# Shaping an antibody against Treponema chorismate mutase

The starting design was an antibody Fv set against loops and a short helical stretch of Treponema chorismate mutase.

Target: MQKRLYSIRGASCAENTAESITDAVREMCSKLFRENSISGDDIVNIIFSMTADLDALNAATALRRADTGTDTSSVPLFTAQEASIKGMLPKVIRVMITAYLPEGTKVKPVYINGAQALRPDFAQS

Starting design: VH: QVQLVQSGAEVKKPGASVKVSCKASGYTFTKEFMHWVRQAPGQGLEWVGWIFPKNGVTFYAQKFRGRVTMTRDTSISTAYMELSRLRSDDTAVYYCARWEASDFSNSGELDPWGRGTLVTVSS VL: QAVLTQPPSVSGAPGQRVTISCTGSSSTLGERSYVHWYQQLPGTAPKLLIYENNKRPSGVPDRFSGSKSGTSASLAITGLQAEDEADYYCQSQVAGEPPFVFGGGTQLTVL

Co-folded model of the target and the binder:
Amino acid sequence: MQKRLYSIRGASCAENTAESITDAVREMCSKLFRENSISGDDIVNIIFSMTADLDALNAATALRRADTGTDTSSVPLFTAQEASIKGMLPKVIRVMITAYLPEGTKVKPVYINGAQALRPDFAQS
Amino acid sequence: QVQLVQSGAEVKKPGASVKVSCKASGYTFTKEFMHWVRQAPGQGLEWVGWIFPKNGVTFYAQKFRGRVTMTRDTSISTAYMELSRLRSDDTAVYYCARWEASDFSNSGELDPWGRGTLVTVSS
Amino acid sequence: QAVLTQPPSVSGAPGQRVTISCTGSSSTLGERSYVHWYQQLPGTAPKLLIYENNKRPSGVPDRFSGSKSGTSASLAITGLQAEDEADYYCQSQVAGEPPFVFGGGTQLTVL
Repeated sequence: MQKRLYSIRGASCAENTAESITDAVREMCSKLFRENSISGDDIVNIIFSMTADLDALNAATALRRADTGTDTSSVPLFTAQEASIKGMLPKVIRVMITAYLPEGTKVKPVYINGAQALRPDFAQS
Repeated sequence: QVQLVQSGAEVKKPGASVKVSCKASGYTFTKEFMHWVRQAPGQGLEWVGWIFPKNGVTFYAQKFRGRVTMTRDTSISTAYMELSRLRSDDTAVYYCARWEASDFSNSGELDPWGRGTLVTVSS
Repeated sequence: QAVLTQPPSVSGAPGQRVTISCTGSSSTLGERSYVHWYQQLPGTAPKLLIYENNKRPSGVPDRFSGSKSGTSASLAITGLQAEDEADYYCQSQVAGEPPFVFGGGTQLTVL
């Protein structure tokens, strides 16, 4: 089966505590891995962003500590700070997973814990 | 059966604050958004903002930022909207409405609506 | 605040067909947006009439229908009845942003 490179997106709101950030990252990434049948060996990288009001724990650190059911220990991780734009949804962790999946896969993004408000662009699929 | 029961009508003077409540039943209050929408007499619907009750995250329309606060009490499944520094043009019926959102799809319809709470601001 | 554009009023005789338009932009009523419709009878709260462009909730008669093409949507009412006299609102969400947006409303008069 031929595989192609895909980008898979997700977002979750959280409270600014290490526990809440870890729970959000675990839940969001676990759902993304399961719903898209992502194998750790097929992941090229995972990029997070966090709004400036979430500074209690790096989302990449949260993923390293989390049990998501998928081994990502050798996956390159990166976290950026989201630009502070007037009118943005606060307290948001976003993720983009770049991974190989079977050609023709319809990727399934995950928006949870209030981040569902960011998804009108996905209404048609 | 999903129901949204709102607090009774209020009469306020300019400069005061008002707090309207919306008690939810028939669904899991913490898993779905609660919106507030107002309608001035003879006018159309105006979106005020929403709250996600699980974690208290809110988002307000730009017009109301700095004057509106949305809160909730999950122990009694009740959402609140407080509007401060009231003006005569804040006279309106204030509705709460549920937005059912899914992790994987989001259609954005509001159902059901509360019956509304009339807030009258007069000197 | 952004709005969707609706005609302020429409009218029709009993038994006739009327349509109510709702026009937006790519950001307010684009190809990936859903449009929803609400009926507001005099003195009452709005009630969901059509959701996800063309779906009817339980209890809404099939003489109400919706469609969407490009940045425009339409509510059609066939077999017009006196009890259909109401205000009708379209609604969507701004693309990629949290705000909800309503149309200005259309007053339907049954002659």

Numbering is sequential along each chain. Heavy-chain Phe33, Trp50 and Phe52 gathered around target Asn113 to Ala117, CDR-H3 reached the strand carrying target Tyr111, and the light chain met the stretch from Ala117 onward. All structures were models, and binding effects were predicted by scoring them rather than measured. Each candidate was built on the best design so far, the working design, and compared with it.

## 1. CDR-H3 and CDR-L3

Heavy-chain phenylalanine 104 to glutamine with light-chain glutamine 93 to serine was predicted to be harmless, scoring about level, and was not kept. Packing on target Glu35, Val110 and Pro120 disappeared, as did a hydrogen bond to the Ala117 backbone, suggesting these contacts were dispensable here.

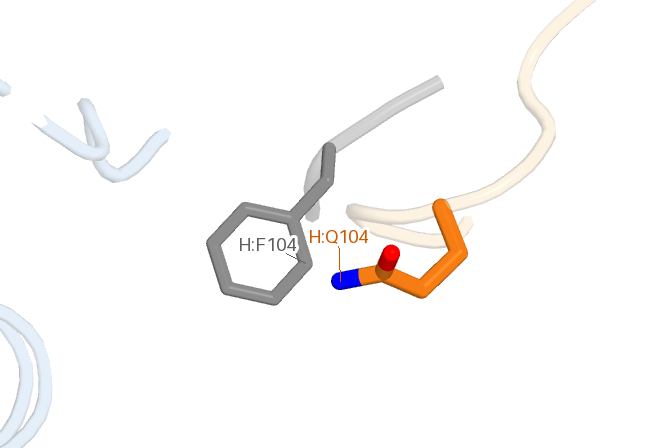
Heavy-chain phenylalanine 104 (gray) to glutamine (orange), with no target residue (otherwise blue) near enough to draw. Only one of the repeated predictions is pictured each time, with dashes for its possible hydrogen bonds; the discussion ignores those that don't recur across predictions.

## 2. Three heavy-chain loops

Heavy-chain phenylalanine 33 to asparagine, valine 57 to alanine and aspartate 103 to tyrosine scored far below the working design. The original residues had touched target Gly114, Cys13 and Tyr111, respectively, among others. No reliable pose emerged, leaving the cause unresolved.

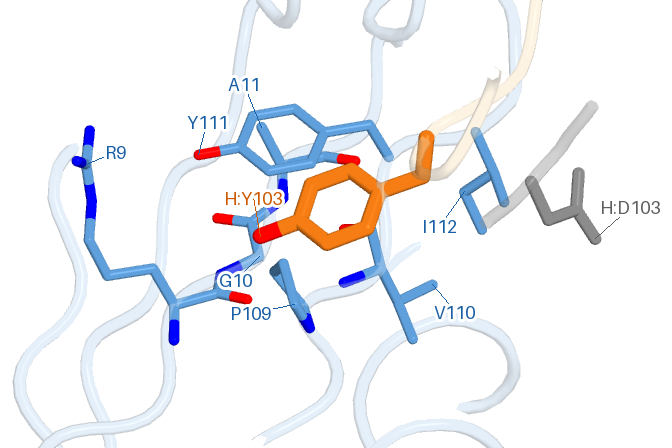
Heavy-chain aspartate 103 to tyrosine, overlaid on the earlier pose near target Val110 to Ile112.

## 3. CDR-H3 and CDR-L3

Heavy-chain alanine 101 to valine with light-chain glutamate 97 to glutamine was predicted to be helpful and became the working design. Valine kept alanine's contact with target Gln116, perhaps filling the space better, while the new glutamine only grazed the target. Light-chain Pro98 gained packing on target Leu89, although target Glu35 lost heavy-chain Phe104 and now lay near the like-charged heavy-chain Asp103.

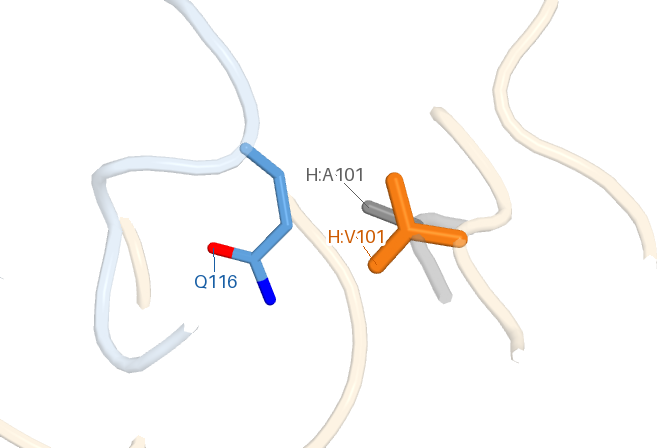
Heavy-chain alanine 101 to valine beside target Gln116.

## 4. CDR-H1 and CDR-L3

With heavy-chain phenylalanine 33 to tyrosine and light-chain proline 98 to methionine, the candidate was predicted to bind far worse. The phenylalanine had rested against target Gly114, Gln116 and Ala117, the proline against Leu89 and Leu118. An added hydroxyl or a looser loop may have disturbed the fit, but the pose was too uncertain to tell.

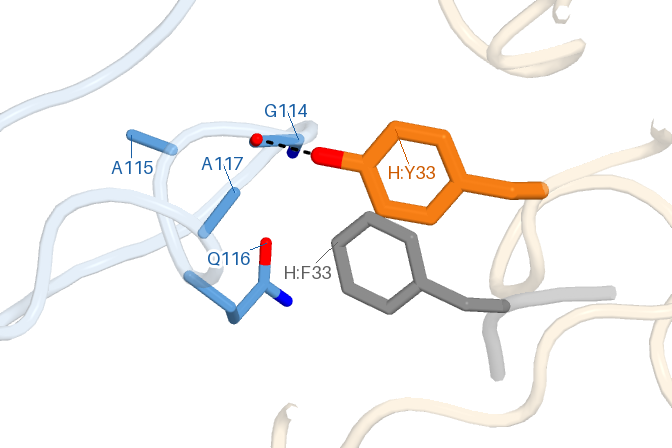
Heavy-chain phenylalanine 33 to tyrosine beside target Gly114 to Ala117.

## 5. CDR-H2, CDR-H3 and CDR-L1

Heavy-chain tryptophan 50 to lysine and tryptophan 99 to methionine, with light-chain glutamate 31 to tryptophan, were predicted to be severely damaging. The antibody could not be placed confidently. Both original tryptophans had contacted target Ala117, and heavy-chain Trp50 also covered target Leu89, a nonpolar patch probably ill suited to lysine's charge.

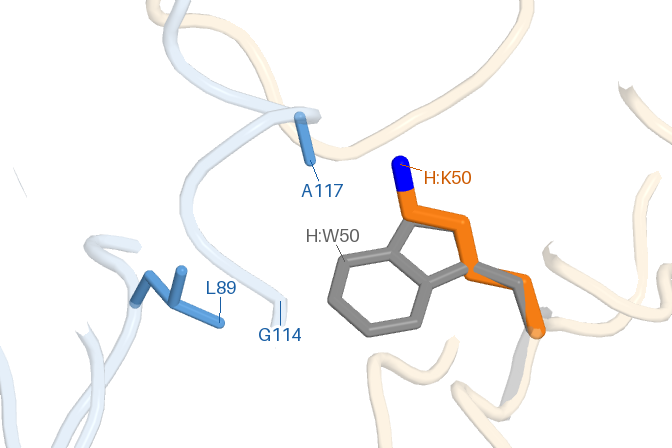
Heavy-chain tryptophan 50 to lysine, overlaid on the earlier pose near target Leu89, Gly114 and Ala117.

## 6. CDR-H2 and CDR-H3

Heavy-chain phenylalanine 52 to tryptophan and serine 107 to arginine scored below the working design. The larger ring kept target Asn113 and Gly114 and added Gln116, while arginine, like serine, found no lasting partner. However, heavy-chain Lys54 lost its hydrogen bond to target Asn113 and light-chain Pro98 left target Leu89, possibly outweighing the extra packing.

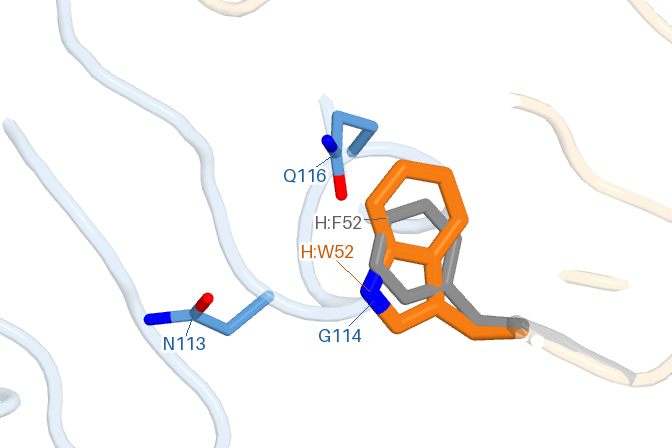
Heavy-chain phenylalanine 52 to tryptophan beside target Asn113, Gly114 and Gln116.

## 7. CDR-H2 and CDR-H3

Heavy-chain phenylalanine 52 to asparagine, tryptophan 99 to methionine and asparagine 106 to tryptophan were predicted to be very harmful. The replaced residues had packed against target Asn113, Gly114, Ala117 and Arg119. Without a dependable pose, contacts could not explain the drop.

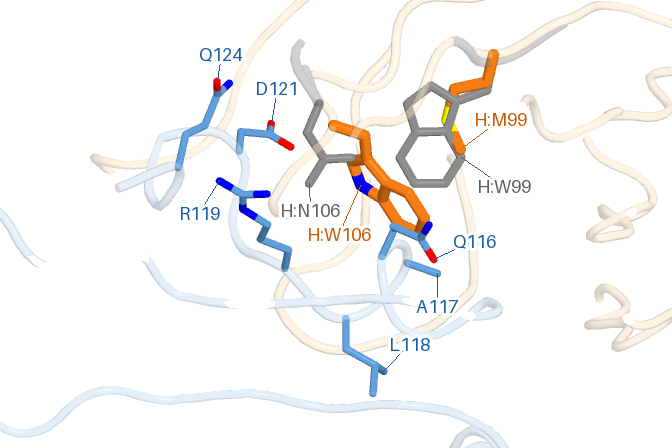
Heavy-chain asparagine 106 to tryptophan and tryptophan 99 to methionine, overlaid on the earlier pose near target Gln116 to Arg119.

## 8. Within CDR-H3

Heavy-chain tryptophan 99 to asparagine and aspartate 103 to proline scored above the working design and were carried forward. Position 99 gave up target Ala117. Proline removed a negative charge near target Glu35, packed against Ile112 and made a backbone-to-backbone hydrogen bond with Tyr111. Less repulsion and a stiffer loop plausibly helped, though neither substitution was tested alone.

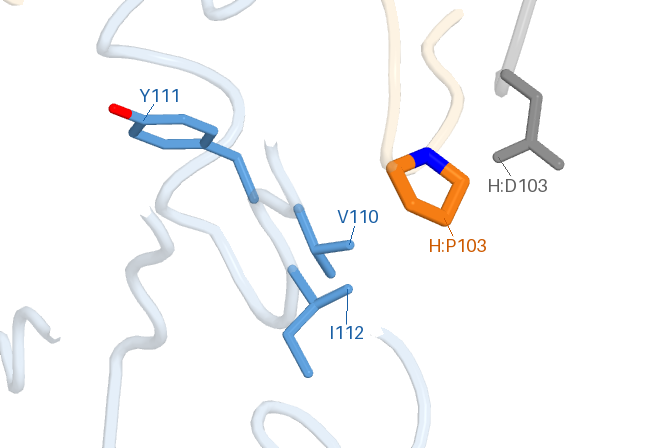
Heavy-chain aspartate 103 to proline beside target Val110, Tyr111 and Ile112.

## 9. CDR-H1 and CDR-L3

Heavy-chain phenylalanine 33 to serine with light-chain proline 98 to tyrosine was predicted to bind much worse. Serine lost the ring's contacts with target Gly114, Gln116 and Ala117, probably leaving a gap. Tyrosine met target Ala117 instead of Leu89, and light-chain Gln93 lost its hydrogen bond to that alanine.

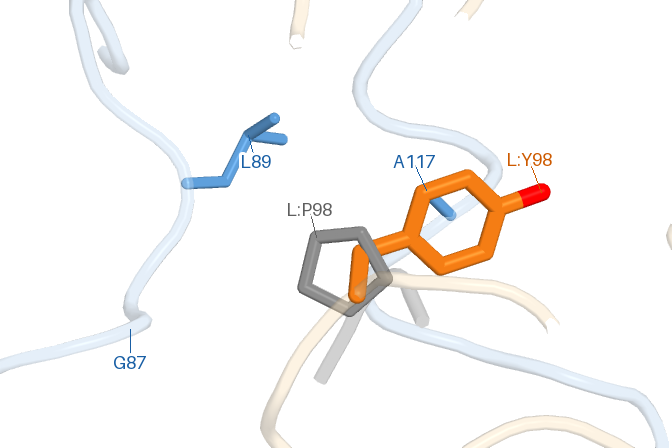
Light-chain proline 98 to tyrosine beside target Gly87, Leu89 and Ala117.

## 10. CDR-H2 and CDR-H3

After heavy-chain phenylalanine 59 to serine and glycine 108 to tryptophan, the candidate scored far below the working design. Serine merely brushed target Leu89, where the ring had covered Leu89 and Pro90. Tryptophan pressed against target Gln116 and Ala117, and the pose shifted, perhaps to accommodate it. The backbone bond to target Tyr111 was lost.

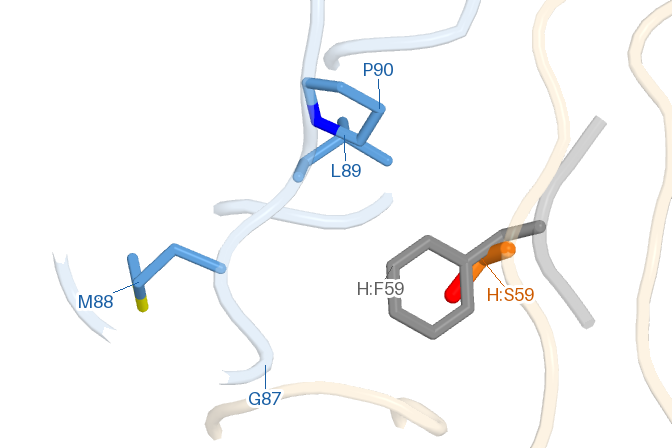
Heavy-chain phenylalanine 59 to serine beside target Gly87 to Pro90.

## 11. CDR-H1, CDR-H2 and CDR-L3

Heavy-chain phenylalanine 33 to histidine and phenylalanine 52 to glutamine, with light-chain glycine 96 to isoleucine, were predicted to be highly damaging. No trustworthy pose was found. The two rings had covered target Asn113, Gly114, Gln116 and Ala117, and more polar replacements may have packed poorly there.

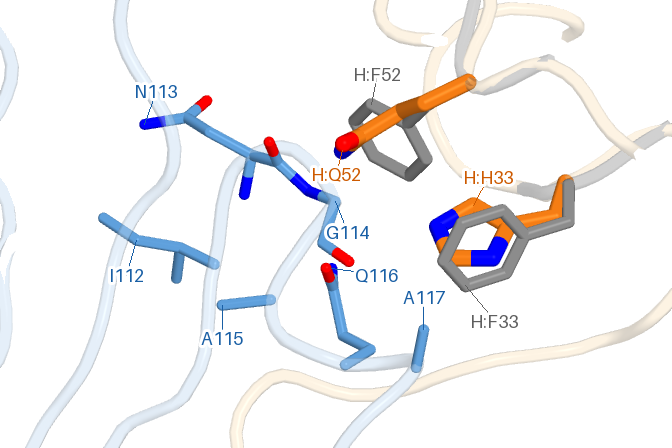
Heavy-chain phenylalanine 52 to glutamine and phenylalanine 33 to histidine, overlaid on the earlier pose near target Ile112 to Ala117.

## 12. CDR-H2, CDR-H3 and CDR-L3

Heavy-chain lysine 54 to tyrosine and proline 103 to valine, with light-chain glutamine 93 to tryptophan, scored far below the working design. Lysine's salt bridge to target Glu27 and hydrogen bond to Asn113 vanished, as did proline's hold on Tyr111 and Ile112. Tryptophan preserved glutamine's bond to target Ala117 but not its bond to Arg119.

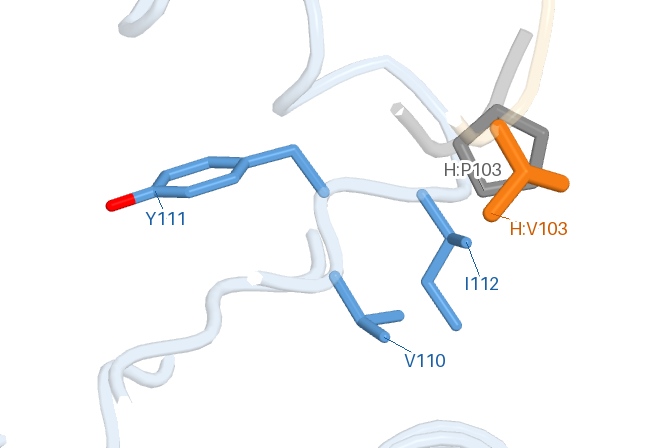
Heavy-chain proline 103 to valine beside target Val110, Tyr111 and Ile112.

## 13. CDR-H3 and CDR-L3

Heavy-chain proline 103 to valine with light-chain glutamine 97 to threonine was predicted to be harmful. Threonine lost glutamine's packing on target Gly87. Valine again only skimmed the target strand, without the Tyr111 bond, suggesting that proline's backbone geometry mattered more than its nonpolar character.

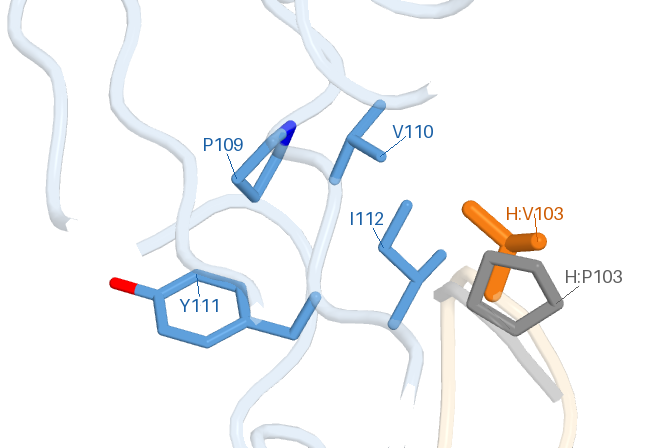
Heavy-chain proline 103 to valine beside target Pro109 to Ile112.

## 14. CDR-H2 and CDR-H3

The candidate carrying heavy-chain asparagine 55 to aspartate and glycine 108 to glutamate was predicted to bind far worse. Asparagine had hydrogen-bonded to the backbone of target Asn113, and glycine had grazed Arg119. Aspartate lacks asparagine's hydrogen-bond donor, a possible cause that the uncertain pose could not confirm.

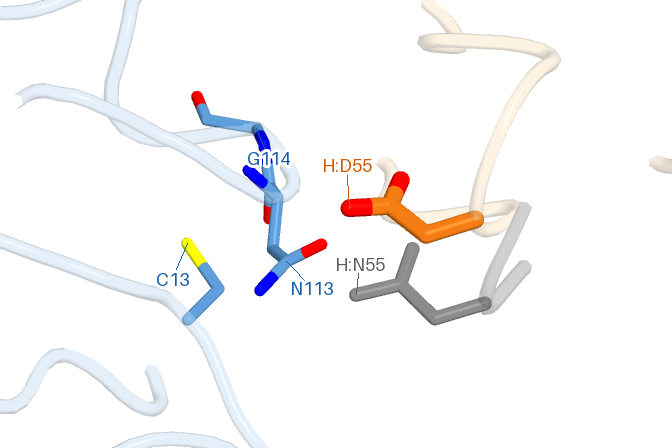
Heavy-chain asparagine 55 to aspartate beside target Cys13, Asn113 and Gly114.

## 15. CDR-H2, CDR-L1 and CDR-L3

Heavy-chain threonine 58 to lysine, with light-chain tyrosine 34 to histidine and proline 99 to threonine, was predicted to be advantageous, and all three were kept. Histidine traded tyrosine's packing on target Phe122 for a hydrogen bond to Arg119. The other two positions had no stable target contact before or after, but may have contributed indirectly.

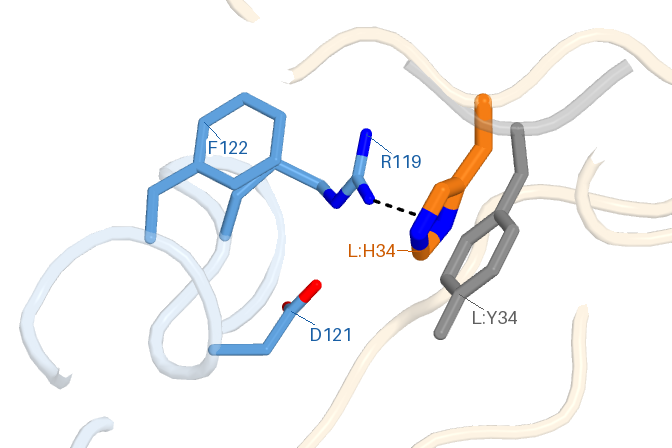
Light-chain tyrosine 34 to histidine beside target Arg119, Asp121 and Phe122.

## 16. Within CDR-H3

Heavy-chain asparagine 106 to histidine and serine 107 to glycine scored below the working design. Hydrogen bonds from position 106 to target Gln116, Arg119 and Asp121 gave way to packing on Asp121 alone. The pose moved, shedding contacts with target Glu35, Tyr111 and Ile112, perhaps because the loop had loosened.

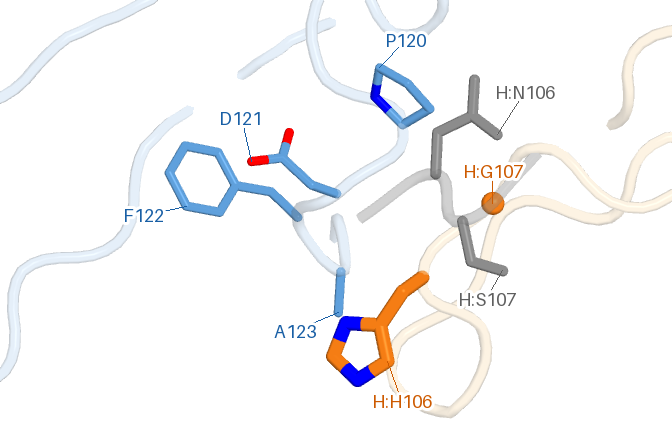
Heavy-chain asparagine 106 to histidine and serine 107 to glycine beside target Pro120 to Ala123.

## 17. Within CDR-H3

With heavy-chain valine 101 to isoleucine and phenylalanine 104 to valine, the antibody was predicted to bind worse. Isoleucine still met target Gln116, while position 104 lost Glu35. Since candidate 1 had tolerated losing that ring, the accompanying loss of CDR-H3 contacts with target Tyr111, Ile112 and Arg119 seemed the likelier cause.

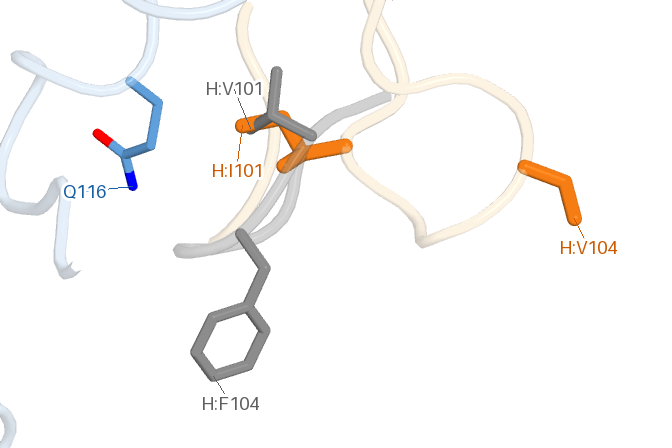
Heavy-chain phenylalanine 104 to valine and valine 101 to isoleucine near target Gln116.

## What the predictions favored

Candidate 15 was the best overall. Combining the substitutions of candidates 3, 8 and 15, it scored far above the start and had a confidently modelled interface.

Final design: VH: QVQLVQSGAEVKKPGASVKVSCKASGYTFTKEFMHWVRQAPGQGLEWVGWIFPKNGVKFYAQKFRGRVTMTRDTSISTAYMELSRLRSDDTAVYYCARNEVSPFSNSGELDPWGRGTLVTVSS VL: QAVLTQPPSVSGAPGQRVTISCTGSSSTLGERSHVHWYQQLPGTAPKLLIYENNKRPSGVPDRFSGSKSGTSASLAITGLQAEDEADYYCQSQVAGQPTFVFGGGTQLTVL

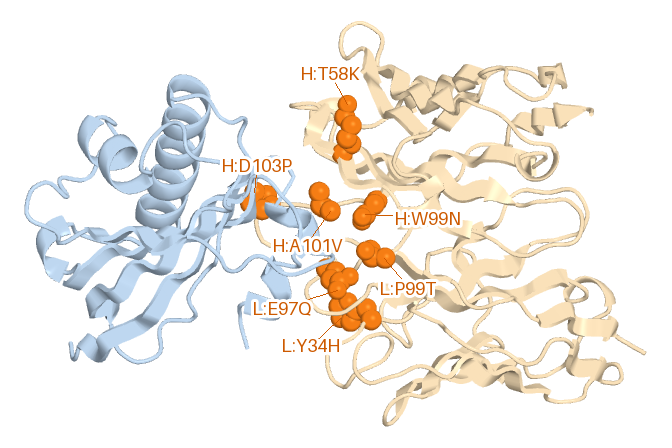
The final complex, with the target pale blue, the antibody pale orange and substituted side chains as orange spheres.

The predictions favored an aromatic core: heavy-chain Phe33, Trp50 and Phe52 over target Asn113 to Ala117, and heavy-chain Phe59 on target Leu89 and Pro90. Every candidate altering these rings scored lower, though always alongside other substitutions.

Around that core, they favored precise polar partners. Heavy-chain Lys54 supplied a positive charge for target Glu27, heavy-chain Asn55 and Asn106 and light-chain Gln93 offered amides to the target backbone, and light-chain His34 bonded to target Arg119. In CDR-H3, they preferred a compact valine at 101 and a proline at 103 against the target strand, while position 99 needed no aromatic ring.

They weighed against shrinking, enlarging or adding polarity to the core rings, placing acids at heavy-chain 55 or 103, and adding bulk at heavy-chain 108. Within CDR-H3, changes that broke the backbone bond to target Tyr111 repeatedly accompanied worse predicted binding.